Point mutants of a minibinder against a CENP-V/GFA domain-containing protein

The binder covered a mixed surface on its target, a CENP-V/GFA domain-containing protein from Gammaproteobacteria. The site spanned several strands, the adjoining loops and short helices, and the acidic end of the chain, with aromatic side chains set among polar and charged ones. The binder had 66 residues and two helices. All structures and binding effects described here were inferred by computation, and none was observed experimentally.

Target sequence: MKGTCLCGAIEVTAPKHNEVSLCHCDMCRKWSSGPLHAVHCGPDVTFSGAEPKRYQSSQWAVRGFCAECGTNIYYHLLATDEYILSAGLFNEPDFKLSLEIFTDEKPAYYDLQPHSKKMTAQEVFDQYAPEE

Starting binder sequence: QPRPTFRSAAERRRRKRREARRARRELERVAREYRRLKAAGEDTDALRREAKEIAKILVYTPDVNQ

Structure prediction before any mutation:
Amino acid sequence: MKGTCLCGAIEVTAPKHNEVSLCHCDMCRKWSSGPLHAVHCGPDVTFSGAEPKRYQSSQWAVRGFCAECGTNIYYHLLATDEYILSAGLFNEPDFKLSLEIFTDEKPAYYDLQPHSKKMTAQEVFDQYAPEE
Amino acid sequence: QPRPTFRSAAERRRRKRREARRARRELERVAREYRRLKAAGEDTDALRREAKEIAKILVYTPDVNQ
Repeated sequence: MKGTCLCGAIEVTAPKHNEVSLCHCDMCRKWSSGPLHAVHCGPDVTFSGAEPKRYQSSQWAVRGFCAECGTNIYYHLLATDEYILSAGLFNEPDFKLSLEIFTDEKPAYYDLQPHSKKMTAQEVFDQYAPEE
Repeated sequence: QPRPTFRSAAERRRRKRREARRARRELERVAREYRRLKAAGEDTDALRREAKEIAKILVYTPDVNQ
């Protein structure tokens, strides 16, 4: 699938995926002015035209954006080489929301989607890092 | 930092498993420190943010958590 930033300076090519996740955490909301609408595309992501500008937001991840128009492009997990792309880069008619994370960080002025798996921060921690 | 070069699917799966195990250990360490600071009535915001970033590794690499 192919997508572009708002000004068209960056073209993104990624494998086809149709599942969209929302991240409601405070960092994603600060970056996106809403939950991050994300497509997990894996390592086989390429950019043509301009390259996204990089902001390393933690030792674990880099956020990429268009230096010309500011469009948020990706959240890149460095250790695993996994690209999480902004869903809005693409116009895929079969995108569907499947997962919402950090739902306990969602502010009250917008609502959760009715048909997604939902996980609070604690549920994510419990599922992936149980206390043993 | 440079992107990883082309690798076999088996090598990518082994890397994902290794990094998922590392991320689980780091999340456990951060969770212990969070509970300690919370019980002491101290500020926990930085640890909570770190835990969320680590947890995203695990959320977005679930195939290697089995």

Each mutation was made in the best binder so far, termed the baseline, and the mutant was compared with it.

1. E28->R, in helix 1, was predicted to strengthen binding and became the baseline. The starting design could not be placed reliably on the target, whereas the new arginine formed a salt bridge with target E132 and a hydrogen bond to the backbone of P130. Replacing a negative charge beside the target's acidic tail plausibly relieved repulsion.

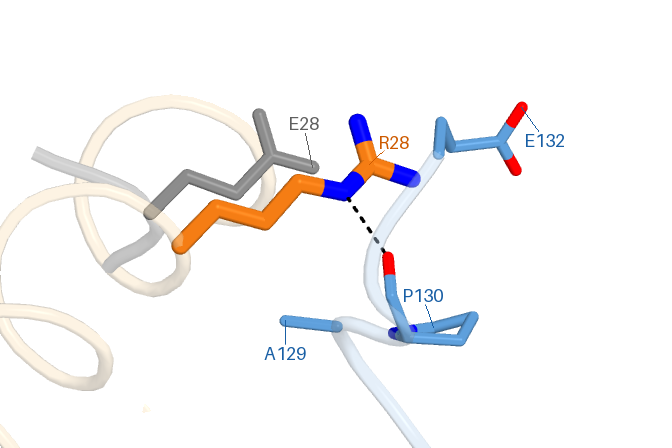
E28->R, with the old side chain in gray, the new one in orange, and target A129, P130 and E132 in blue. Here and below, any dashes link polar atoms that lie close in one sampled model; the text counts only contacts that most of the models share.

2. V59->E, in helix 2, was expected to reduce affinity and was dropped. The valine had rested against target V124 and Y128, and with glutamate the binder's placement became uncertain. A carboxylate probably could not shed its water at this hydrophobic patch without a penalty.

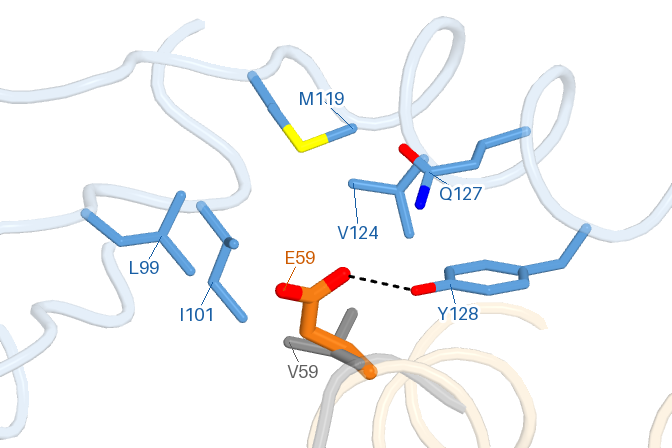
V59->E with target I101, V124, Y128 and their neighbours.

3. P4->I left computed binding about the same and was not kept. The proline, in the binder's N-terminal loop, had touched target D81, while isoleucine found no lasting partner. That contact appeared to contribute little.

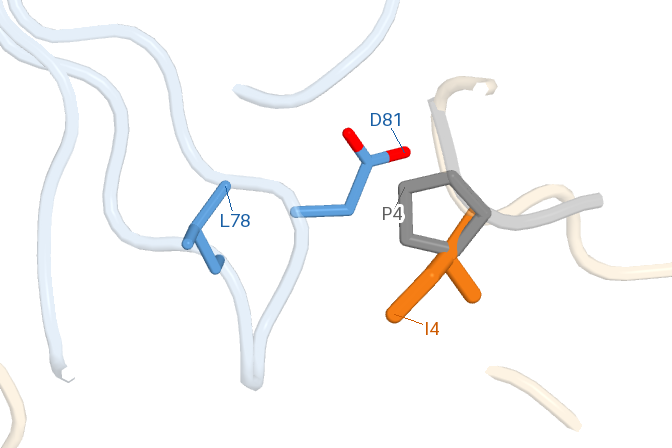
P4->I with target L78 and D81.

4. P4->W was also predicted to bind about as well as the baseline, which stayed in place. Tryptophan made no persistent contact, and binder R3 lost both its hydrogen bond to the backbone of target P43 and its contact with Y83. These loop interactions seemed dispensable too.

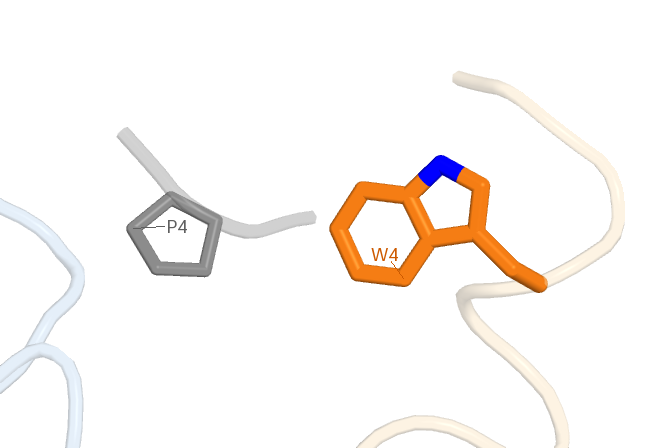
P4->W, with the old binder laid onto the new pose and no target residue near enough to draw.

5. E53->F, in helix 2, had no appreciable effect on predicted binding and was not adopted. Glutamate had contacted target M27 and W60 and hydrogen-bonded to S58 and Y75. Phenylalanine retained only packing with M27 and S58, and the salt bridge from binder R49 to target D26 disappeared. The contacts did not explain why these losses were tolerated.

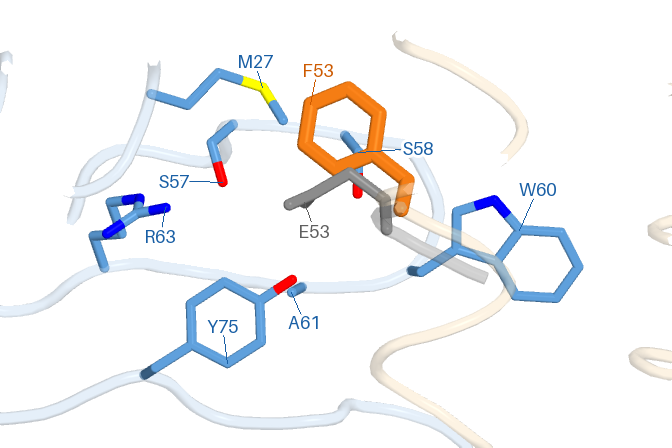
E53->F among target residues including M27, S58, W60 and Y75.

6. With K52->R, in helix 2, expected affinity was essentially unchanged, so lysine stayed. It had formed salt bridges with target D26 and E105 and lain against C25, M27 and F102. Arginine kept F102 and paired with D104 and E105, suggesting that this acidic patch offered interchangeable partners.

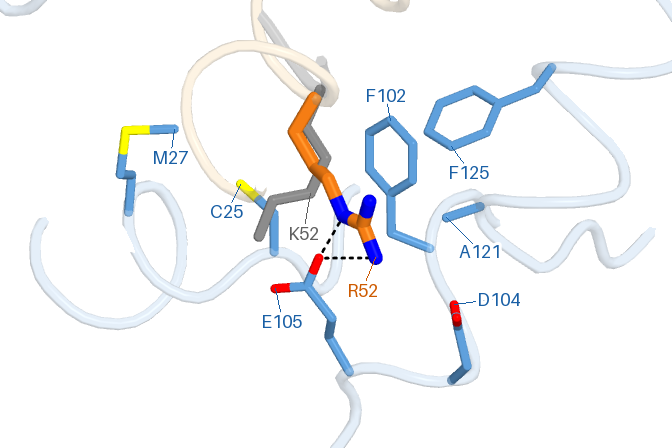
K52->R among target residues including M27, F102, D104 and E105.

7. R12->V, in helix 1, was predicted neither to improve nor to impair binding and was set aside. Arginine had only grazed target P43 in this baseline, so little was apparently lost when valine made no stable contact.

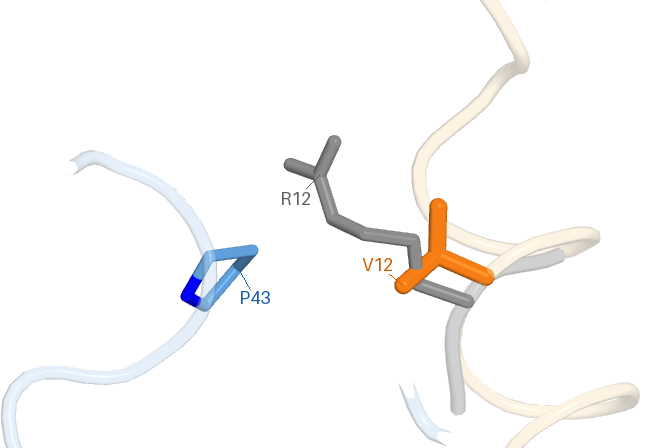
R12->V with target P43.

8. Computed binding went down with I54->V, in helix 2, and the mutant was rejected. Isoleucine had leaned on target W60, and the valine mutant could not be positioned with confidence. The side chains differ by a single carbon, which suggested that a close fit against the indole ring mattered.

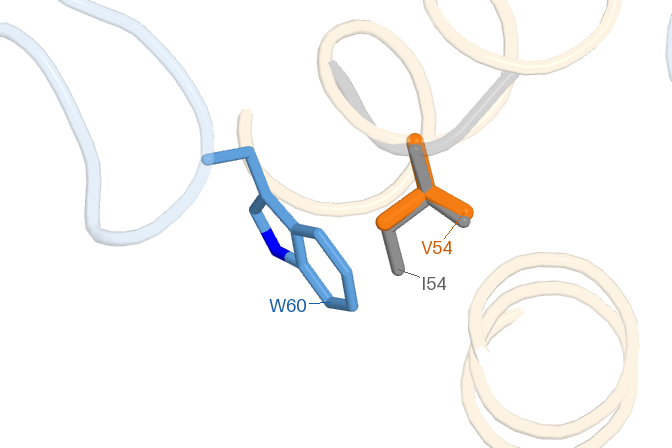
I54->V with target W60.

9. R28->K made little difference to predicted binding, and arginine was retained. Lysine only brushed target A129 and P130, without the hydrogen bond to P130 or the salt bridge to E132. The earlier gain therefore probably owed more to replacing the negative charge than to those particular bonds.

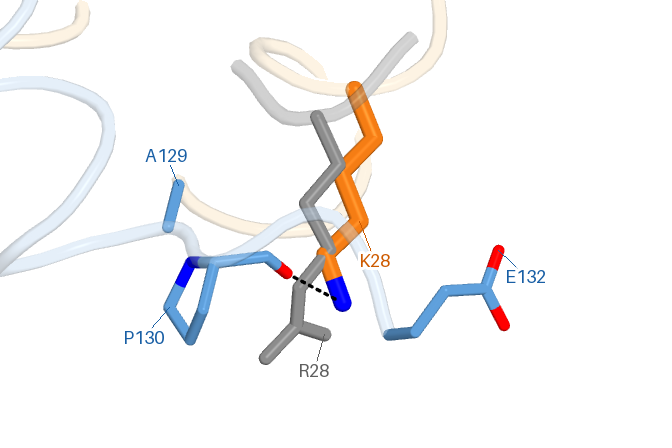
R28->K with target A129, P130 and E132.

10. R15->W, in helix 1, was expected to enhance affinity and was carried forward. Arginine had donated a hydrogen bond to the backbone of target A79, whereas tryptophan lay across A79, T80 and D81. Elsewhere, binder E50 gained a hydrogen bond to target W60 and binder I57 reached target L77, while binder R3 left target Y83. The broad ring may have covered the loop better and helped to seat helix 2.

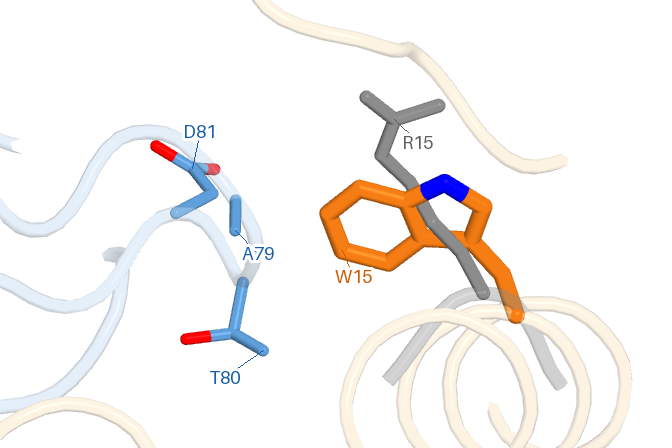
R15->W with target A79, T80 and D81.

11. E19->F, in helix 1, was predicted to bind far worse and was discarded. Phenylalanine kept the glutamate's contact with target A79 and also reached W60. However, target W60 lost its hydrogen bond with binder E50 and its packing with binder E53, and binder W15 traded contact with target T80 for a hydrogen bond to the A79 backbone. The added ring probably disturbed the arrangement around W60.

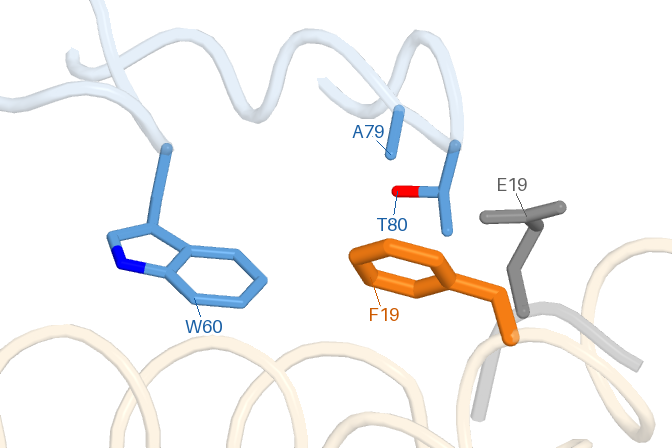
E19->F with target W60, A79 and T80.

12. Computed binding held steady with E19->M, which was not kept. Like glutamate, methionine touched only target A79, and binder E53 gained a hydrogen bond to target S57. This pointed to rigid bulk, rather than loss of charge, as the problem with phenylalanine.

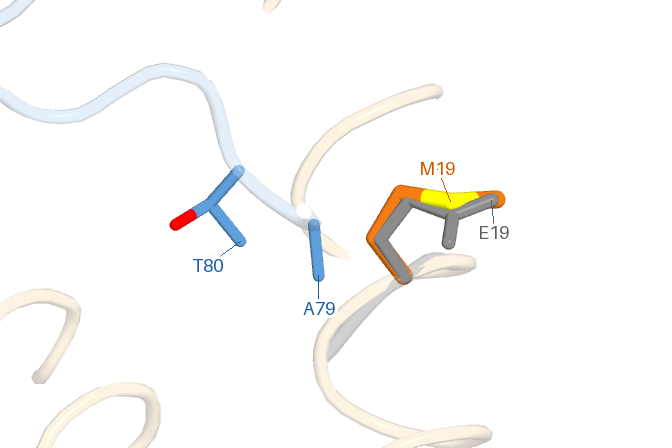
E19->M with target A79 and T80.

13. I57->E, in helix 2, was predicted to weaken binding and was dropped. Isoleucine had sat against target W60 and L77, but glutamate touched T80 instead. Binder E26 and E50 also lost their interactions with target W60, and new contacts, such as binder Y60 with target Y75, apparently did not compensate. A charge seemed ill suited to this nonpolar spot.

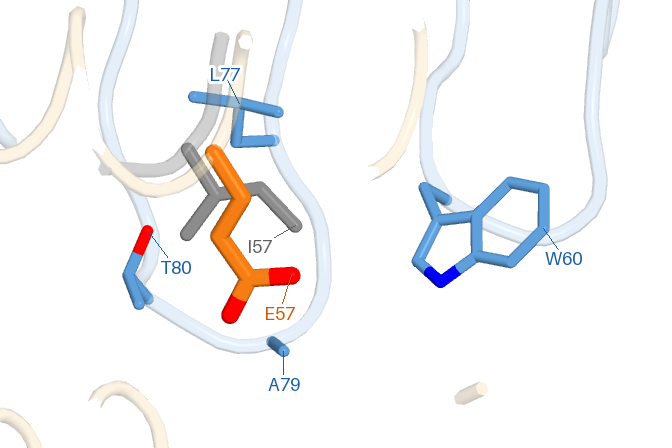
I57->E with target W60, L77, A79 and T80.

14. R48->Y, in helix 2, left expected affinity much as it was, and the baseline stood. Arginine had made only glancing contact with target D26. Tyrosine hydrogen-bonded to target E105 and met A121 and F125, so a larger contact surface did not by itself bring a benefit.

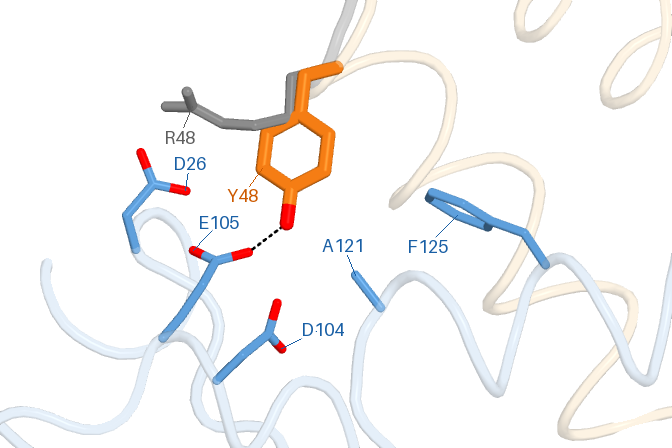
R48->Y with target D26, D104, E105, A121 and F125.

15. Computed binding went up with A31->L, in helix 1, and this mutant became the baseline. Alanine had made no consistent contact, whereas leucine reached target F125. Binder R48 gained a salt bridge with target D104, while binder R24 lost a hydrogen bond to the backbone of target Y128. The longer aliphatic side chain probably helped by burying more of the F125 ring.

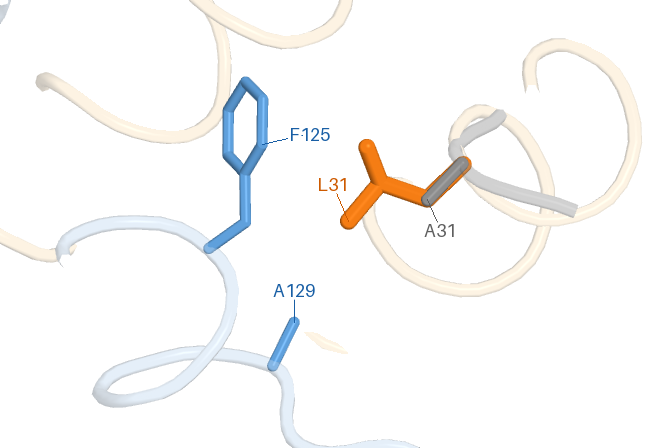
A31->L with target F125 and A129.

16. E50->D, in helix 2, was predicted to bind comparably and was not adopted. Glutamate had hydrogen-bonded to target Q59 and W60, while the shorter aspartate simply rested against W60. Several contacts shifted elsewhere, but the hydrogen bonds themselves appeared inessential.

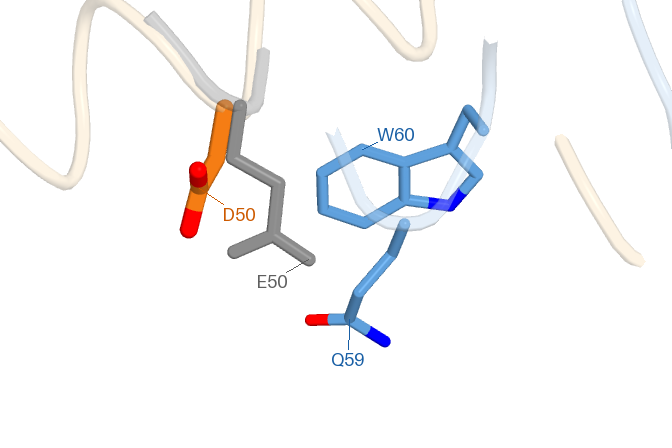
E50->D with target Q59 and W60.

17. K52->F produced no clear change in computed binding, so lysine again remained. Phenylalanine gave up the salt bridges to target D26 and E105, kept the lysine's packing partners and added A121 and F125. Binder R48 also lost its salt bridge with target D104. Extra nonpolar burial may have offset the lost charge pairs.

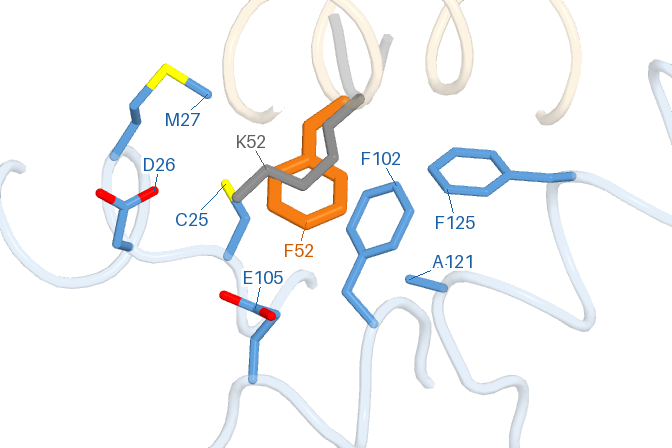
K52->F among target residues including D26, F102, E105, A121 and F125.

18. I57->Y was predicted to impair binding severely and was rejected. Isoleucine touched only target W60 in this baseline, while tyrosine extended to L77, A79 and T80 as well. Binder K16, R35 and R48 lost interactions with target E82, E131 and D104, respectively. Such scattered losses suggested that the ring was too large and displaced the binder.

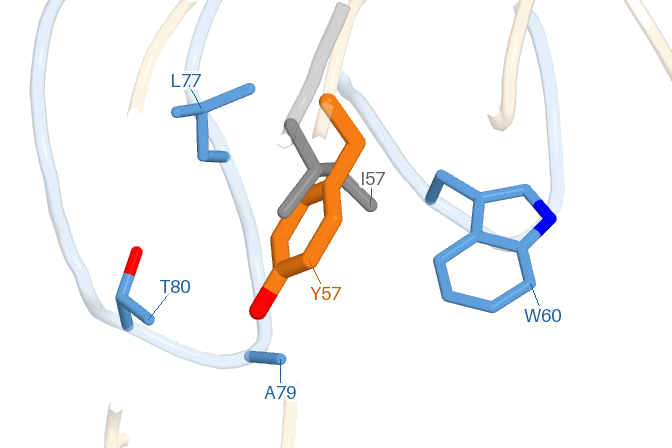
I57->Y with target W60, L77, A79 and T80.

19. V59->I was expected to leave affinity about level and was not retained. Isoleucine kept the valine's contacts with target I101 and Y128 and added V124. Among other shifts, binder R24 regained its hydrogen bond to target Y128, while binder R12 and K16 lost interactions with target E82. Together with V59->E, this suggested that nonpolar character mattered more here than exact size.

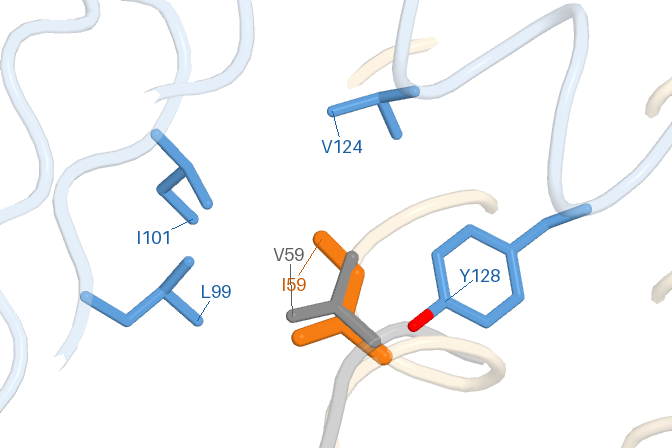
V59->I with target L99, I101, V124 and Y128.

The best design carried R15->W + E28->R + A31->L. It was predicted to bind far better than the starting design, and its interface was modelled with confidence.

Final binder sequence: QPRPTFRSAAERRRWKRREARRARRELRRVLREYRRLKAAGEDTDALRREAKEIAKILVYTPDVNQ

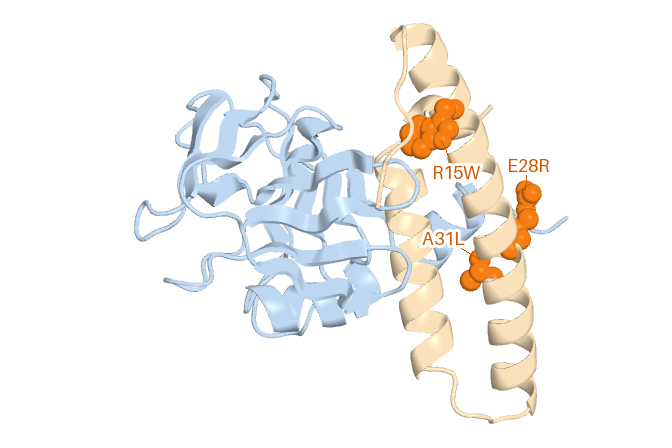
The final complex, with the target in pale blue, the binder in pale orange, and the side chains from R15->W + E28->R + A31->L as orange spheres.

Overall, the predictions favored aliphatic side chains fitted against the target's aromatic residues: binder I54 and I57 on target W60, binder L31 on target F125, and valine or isoleucine at binder position 59 against target Y128. They also favored tryptophan at binder position 15, over the target loop around T80, and arginine or lysine at position 28, beside the acidic tail. Binder positions 4, 12, 48, 50, 52 and 53 tolerated the substitutions tried, even where hydrogen bonds or salt bridges were lost. The binder changes to avoid were glutamate at 28, 57 or 59, a shorter side chain at 54, and an aromatic ring at 19 or 57, where added bulk near target W60 accompanied the largest predicted losses in binding.